Reading mutations in a nanobody designed against the toxin HigB-2

The starting design is a 120-residue nanobody modelled against the bacterial toxin HigB-2.

Target sequence: MEFIETPTFTCMITALLADDEYLGLQTVLVQDPSCGDVIKNGGGIRKMRYAAQGRGKSGGIRVIYYWIKDEHQIYTLVAYPKARKDTLSDREVAILREFVKEL

Starting nanobody: QVQLQESGGGLVQPGGSLRLSCAASGFTFRDFLMSWVRQAPGEGREWVSSITPKGRATYYADSVKGRFTIARDNVKNTLYLLMDSLKSDDTAVYYCARGFLPDKGDYLSWGQGTQVTVSS

Co-folded model of the target and the binder:
Amino acid sequence: MEFIETPTFTCMITALLADDEYLGLQTVLVQDPSCGDVIKNGGGIRKMRYAAQGRGKSGGIRVIYYWIKDEHQIYTLVAYPKARKDTLSDREVAILREFVKEL
Amino acid sequence: QVQLQESGGGLVQPGGSLRLSCAASGFTFRDFLMSWVRQAPGEGREWVSSITPKGRATYYADSVKGRFTIARDNVKNTLYLLMDSLKSDDTAVYYCARGFLPDKGDYLSWGQGTQVTVSS
Repeated sequence: MEFIETPTFTCMITALLADDEYLGLQTVLVQDPSCGDVIKNGGGIRKMRYAAQGRGKSGGIRVIYYWIKDEHQIYTLVAYPKARKDTLSDREVAILREFVKEL
Repeated sequence: QVQLQESGGGLVQPGGSLRLSCAASGFTFRDFLMSWVRQAPGEGREWVSSITPKGRATYYADSVKGRFTIARDNVKNTLYLLMDSLKSDDTAVYYCARGFLPDKGDYLSWGQGTQVTVSS
């Protein structure tokens, strides 16, 4: 499985998770790339929740990613704290859909 | 060190035009979605416009559609906002933001802002 981070995701995930916590996230995605829910009208992007060990559910994050099954690739697009907004707006979904096309 | 420096604000009459610029340094500008955000006196920050890293797609708040144009120059590392048909409601400090999703309010970096005042 190849992980391809957007520069935006790299900045966000570095602020949200320690390196060992991020390896935990990658392990979850390697074991089950379909674990995230497909976002309606997102062009195939998925949303998952992740909580590093010892942070509890209220300390979790949302990860938005795009899985290309036939290429064995996961594009990690954005991450943000769960406590902020749980749902992406239609505008945010549209931006991410076009952002994926620029990858 | 990431720096975003806005310029081009000023005082204009209603119906006037301005071009805002934002000079970016300290990061690979072409890799990031960029946004304009404004804050009117006594109000919260309002998303105005965003542009994808390569500039292939642009997005606008309903309040500015058809009047404002976002653009970027990835050679000069500069973001622009071309504002036409300005109204008094456009009076605000305009911020250049290195950004991720506009409605989450969590931009990675912000400029100091440039004041736009639309007054008769």

The binder's CDR2 loop lies along the target helix bearing E98, F99 and E102, while CDR1 meets another helix at P7 and C11. CDR3 reaches both helices, the strand residues V78 and Y80, and the target loop from R84 to S89. Numbering is sequential along each chain and follows no antibody scheme. All structures and outcomes here are computed predictions, untested by experiment. Each variant is compared with its parent, the best design so far.

Problem. In the binder's CDR3, D106 forms a salt bridge with target R84. Does D106A weaken binding?

Solution. No, predicted binding looks unaffected, and the parent stays. Alanine gives up the bridge and only grazes target M12, suggesting that this charge pair adds little overall.

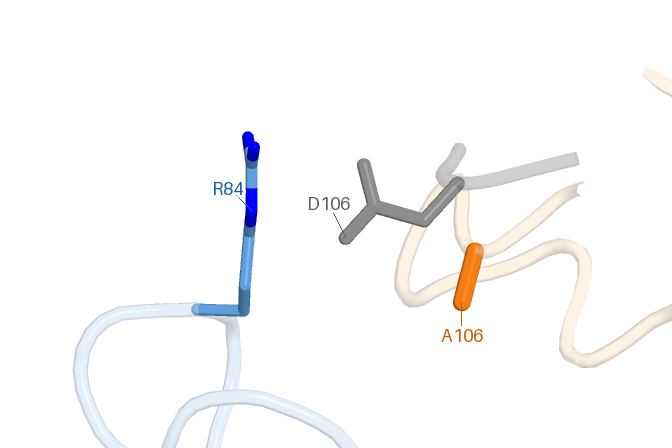
D106A beside target R84, with the old side chain gray, the new one orange and the target blue. These views use one predicted model apiece and draw its polar contacts as dashes; the discussion ignores those that don't recur across predictions.

Problem. Binder K104, also in CDR3, rests against target Y80 and K85, hydrogen-bonds to the T87 backbone and forms a salt bridge with E92. Would K104D make the complex more or less stable?

Solution. About equally stable in the model, so the mutation is not kept. Aspartate makes no lasting contact, and the contacts do not explain why losing so much costs so little.

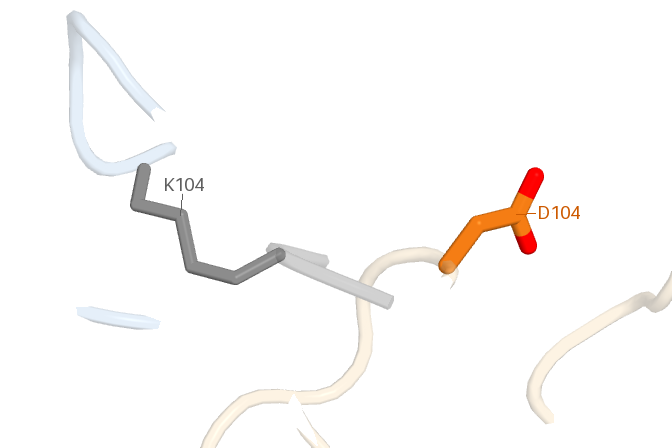
K104D, with the old binder superimposed on the new pose and no target residue near enough to draw.

Problem. A57 in the binder's CDR2 touches target E98. Should A57F be considered a gain-of-binding variant?

Solution. No, it is predicted to be neutral, and alanine stays. The ring reaches both E98 and E102, but these charged side chains probably offer little reward for added hydrophobic surface.

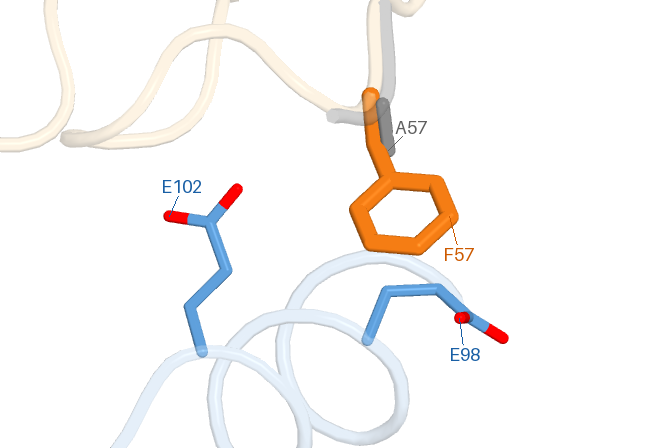
A57F beside target E98 and E102.

Problem. Binder F32 in CDR1 lies against target P7 and C11, while R98 at the base of CDR3 just brushes C11. Would the nanobody bind better or worse after F32L and R98Q together?

Solution. Better, by prediction, and this variant becomes the parent. L32 keeps the P7 contact, and Q98 hydrogen-bonds to target T8. Binder F100 gains contact with target T6 and F99, and binder T52 with E98, while binder D31 leaves P7. The interface seems to resettle, though this variant alone cannot apportion the credit.

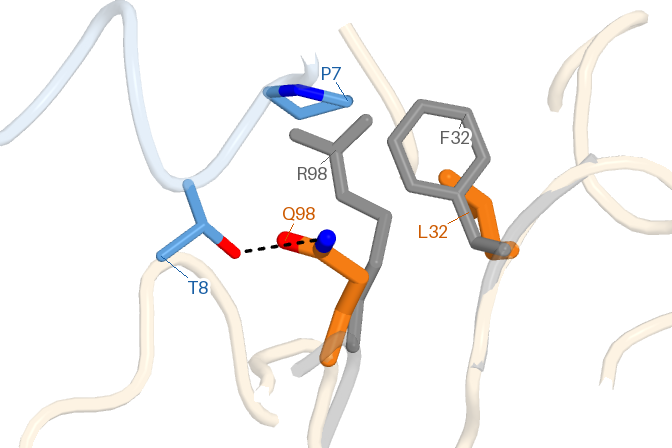
F32L and R98Q near target P7 and T8, with the old binder superimposed on the new pose.

Problem. Binder L32 now touches target P7. Does the reversal L32F, with Q98 retained, weaken binding?

Solution. Yes, predicted binding falls sharply, and the variant has no reliable placement on the target. Leucine therefore matters in its own right and is kept. The larger, rigid ring may fit poorly beside P7.

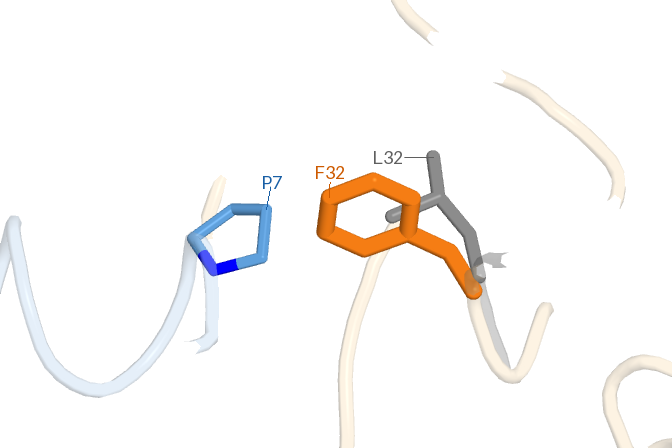
L32F near target P7, with the variant overlaid on the parent's pose.

Problem. G99 in the binder's CDR3 makes only glancing contact with target T8. If G99H went in, would the complex be more or less stable?

Solution. More stable in the model, and G99H is carried forward. Histidine itself has no consistent target contact. However, the binder's Q98 backbone gains a hydrogen bond to T8, its L33 meets target F99 and its P53 meets E102, while its K54 loses a bond to the E102 backbone. The benefit may be indirect, with the loss of a flexible glycine steadying the loop.

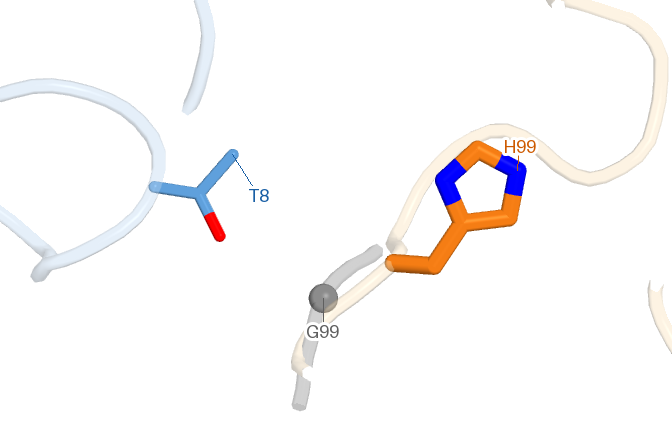
G99H beside target T8.

Problem. In this parent, binder D106 touches target M12 as well as pairing with R84. Is D106I a gain-of-binding mutation?

Solution. Yes, it gains predicted binding and joins the parent. Isoleucine nestles against M12 and R84. Binder K104 adds a hydrogen bond to the target's K85 backbone, while binder F100 leaves V78. Nonpolar contact with methionine and the arginine's carbon chain is probably worth more here than the salt bridge.

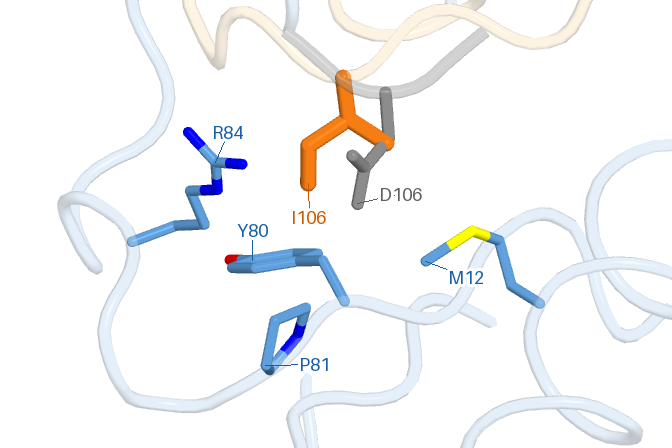
D106I among target M12, Y80, P81 and R84.

Problem. Binder I106 spans target M12 and R84. Would the nanobody bind better or worse after I106V?

Solution. Worse, the model suggests, so isoleucine stays. Valine, one carbon smaller, keeps M12 but loses R84. Together with the alanine result, this suggests that a nonpolar side chain helps most when it reaches both.

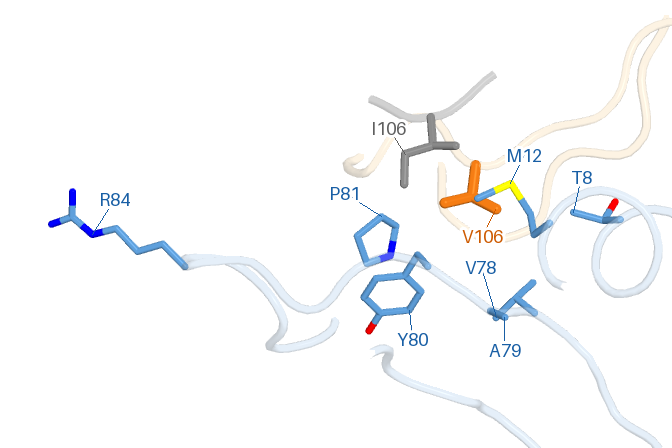
I106V with nearby target residues, including M12, Y80 and R84.

Problem. Binder Q98 hydrogen-bonds to target T8 through both side chain and backbone. Does restoring arginine with Q98R weaken binding?

Solution. Yes, the predicted loss is large, and no convincing bound arrangement emerges. This single change shows that glutamine matters too, and it stays. Arginine is longer and charged, and probably cannot reproduce the close fit to T8.

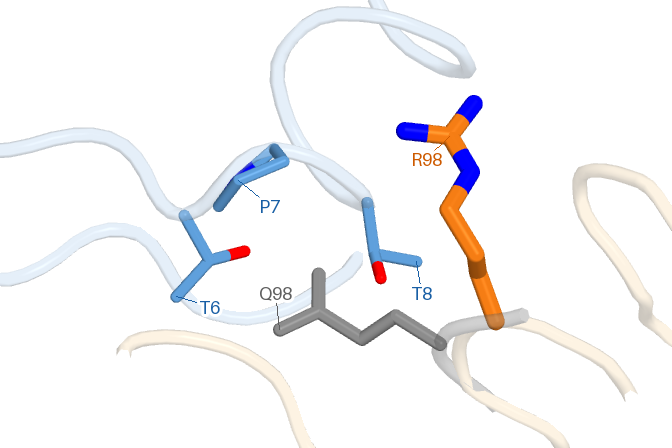
Q98R beside target T6, P7 and T8.

Problem. Binder K104 now lies against target Y80, bonds to the K85 and T87 backbones and pairs with E92. Would K104W leave the complex more or less stable?

Solution. Far less stable, as computed, and the parent stands. Tryptophan leans on target R84 and K85 and keeps the main-chain bond to E92, but the salt bridge and side-chain hydrogen bonds vanish. New contacts from binder Q98 to P7 and binder F100 to V78 do not compensate. Since K104D is neutral in the starting design, lysine's value seems to depend on the surrounding interface.

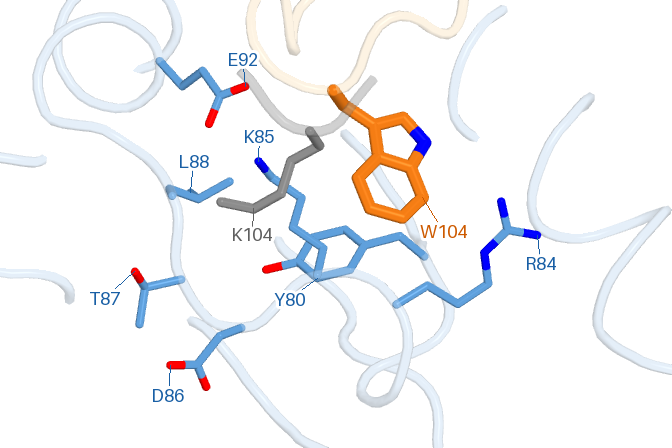
K104W beside target Y80, E92 and the loop from R84 to L88.

Problem. P53 in the binder's CDR2 sits against target F99 and E102. Should P53R count as a gain-of-binding variant?

Solution. No, it loses a great deal of predicted binding and is dropped. The model cannot place it with confidence. Although arginine might seem a partner for E102, proline's compact ring may be needed to shape the loop and fit against F99.

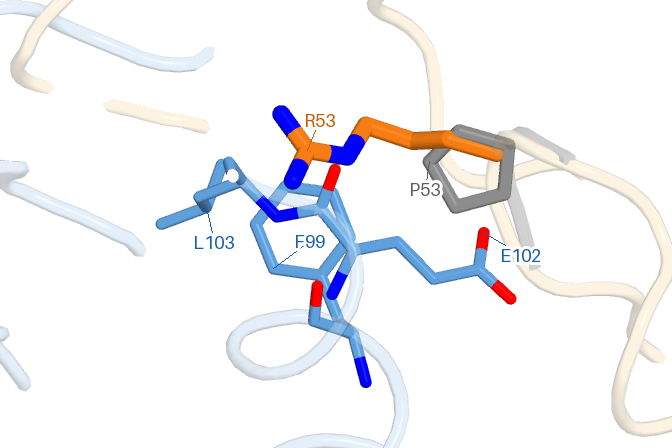
P53R near target F99, E102 and L103, with the variant overlaid on the parent's pose.

Problem. Binder K104 offers a positive charge to target E92 and hydrogen bonds to the neighboring loop. Would binding be better or worse after K104Q, which is polar but uncharged?

Solution. Much worse, by prediction, so lysine stays. Q104 touches target K85 and bonds through its backbone to R84 and E92, but lacks lysine's side-chain bonds. Binder Q98 also loses its backbone bond to T8, although binder F100 and L108 pick up V78 and P7, respectively. In this parent, polarity alone apparently cannot replace the charged tip.

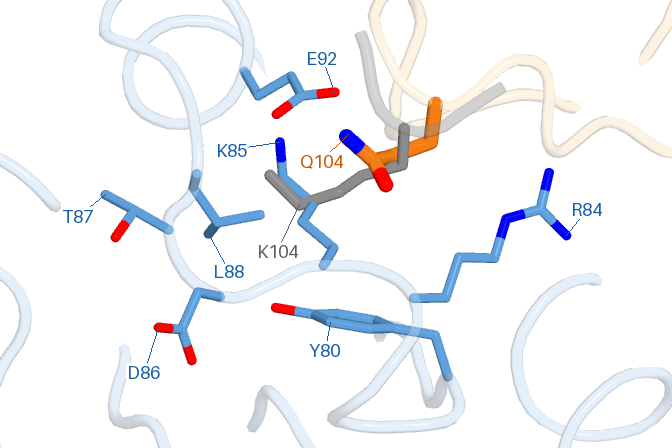
K104Q with target residues including Y80, R84, K85, T87 and E92.

Problem. P102 in the binder's CDR3 rests on the target helix at R91, E92 and I95. Does P102N weaken binding?

Solution. Yes, severely in the model, which finds no dependable binding position. Proline is retained. It probably holds CDR3 in shape while giving I95 a nonpolar partner, two jobs that asparagine would do poorly.

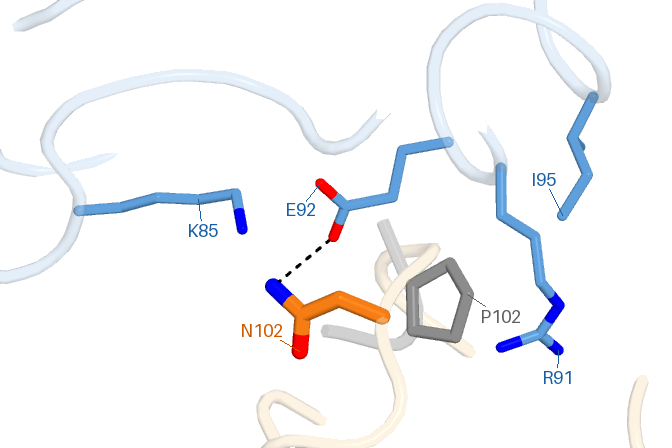
P102N among target K85, R91, E92 and I95.

Problem. Binder T52 in CDR2 touches target E98 and hydrogen-bonds to E102. With T52S, would the complex be more or less stable?

Solution. It is predicted to be much less stable, with no well-defined pose, so threonine stays. Serine keeps the hydroxyl and lacks only a methyl group. That methyl may fill space or orient the hydroxyl toward E102.

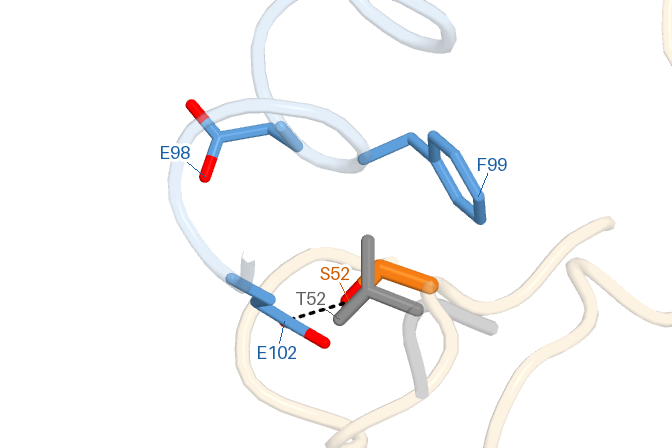
T52S beside target E98, F99 and E102.

Problem. Binder Q98 bonds to target T8, while K104 engages target K85, T87 and E92. Do Q98R and K104D together make a gain-of-binding variant?

Solution. No, expected binding drops steeply, no trustworthy complex emerges, and neither mutation is kept. Q98R alone already causes a large loss, so the share due to K104D is unknown, though aspartate could repel E92.

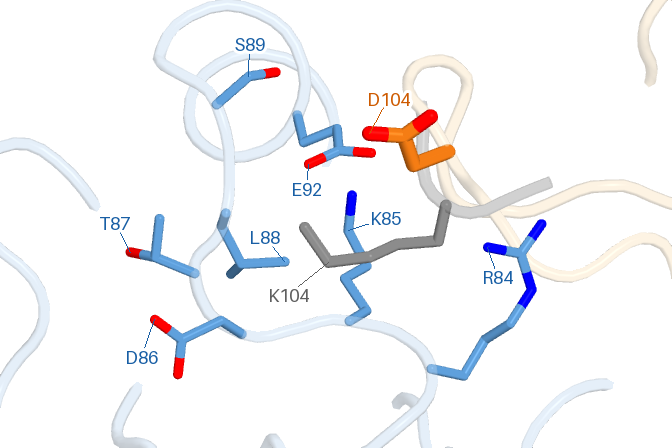
The K104D mutation beside target E92 and the loop from R84 to S89.

Problem. Binder L32 contacts only P7 on the target. Would the nanobody bind better or worse after L32W?

Solution. Far worse in the prediction, and leucine remains. Tryptophan reaches target T6, P7 and F99, so touching more residues does not ensure a better fit. As with phenylalanine, aromatic bulk may keep the surrounding interface from seating well.

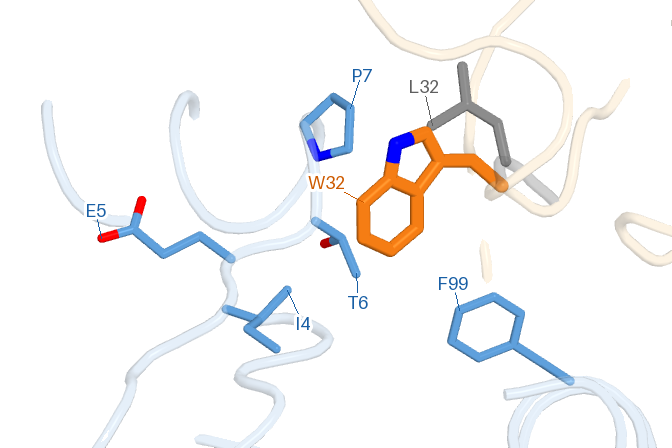
L32W among target I4, E5, T6, P7 and F99.

Problem. In the binder's CDR3, Q98 bonds to target T8, and L101 lies against target V78, Y80 and E92. Does combining Q98S with L101H weaken binding?

Solution. Yes, computed binding is far weaker and the placement is uncertain, so the parent stays. Serine may be too short to reach T8, and histidine too polar for the patch around V78. The two effects cannot be separated here.

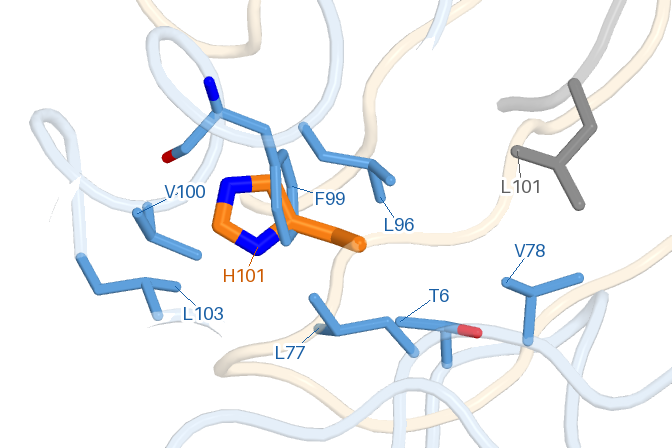
L101H near target residues including V78, L96 and F99, with the variant overlaid on the parent's pose.

Problem. Binder L101 links the target's V78 and Y80 to the helix at E92. If L101P went in alone, would the complex be more or less stable?

Solution. Much less stable, according to the model, and without a credible pose. Leucine is kept. Proline probably both shortens the nonpolar reach and constrains the backbone next to binder P102.

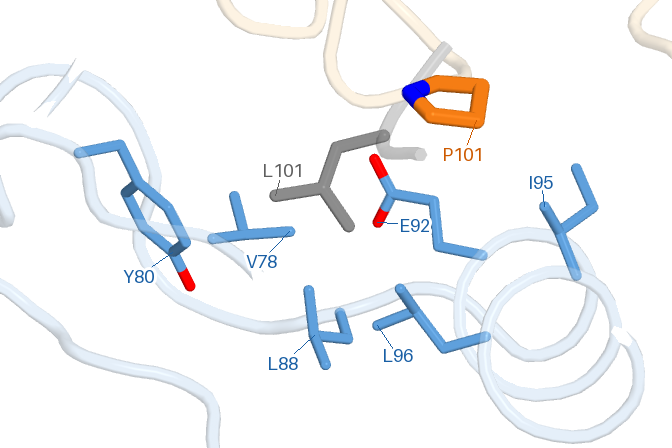
L101P among target V78, Y80, L88, E92, I95 and L96.

The best design overall carries F32L, R98Q, G99H and D106I. Its predicted binding is far better than that of the starting design, and its interface is modelled with confidence.

Final nanobody: QVQLQESGGGLVQPGGSLRLSCAASGFTFRDLLMSWVRQAPGEGREWVSSITPKGRATYYADSVKGRFTIARDNVKNTLYLLMDSLKSDDTAVYYCAQHFLPDKGIYLSWGQGTQVTVSS

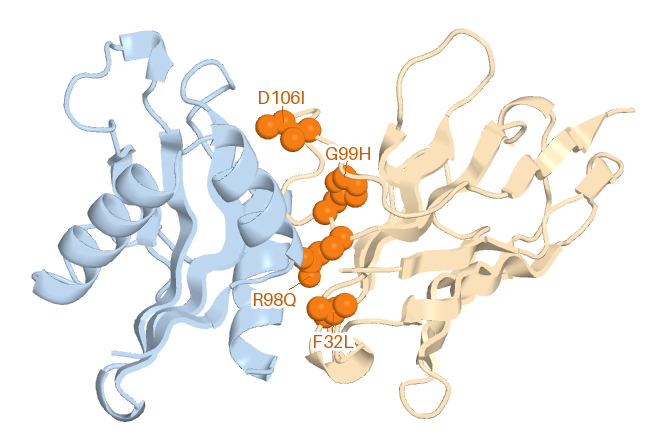
The final complex, with the target pale blue, the binder pale orange and side chains that differ from the start as orange spheres.

Against HigB-2, the predictions favor a binder that fits closely to both helices and the loop from R84 to S89. Near target P7 and T8, they favor a medium-sized aliphatic leucine at binder position 32 and a neutral, hydrogen-bonding glutamine at 98. Histidine is preferred to glycine at 99, perhaps for loop shape. Further along CDR3, they favor nonpolar L101 against target V78 and Y80, rigid P102 against I95, and an isoleucine at 106 that reaches both M12 and R84. With these in place, positively charged K104 is preferred for target E92 and the nearby backbone. In CDR2, the branched, hydroxyl-bearing T52 and compact P53 suit the target surface from E98 to E102.

The predictions disfavor aromatic rings at binder position 32, arginine at 53 or 98, asparagine at 102, proline at 101 and tryptophan or glutamine at 104. Even trimming one carbon from T52 or I106 is expected to cost binding, while an added ring at 57 brings no predicted benefit.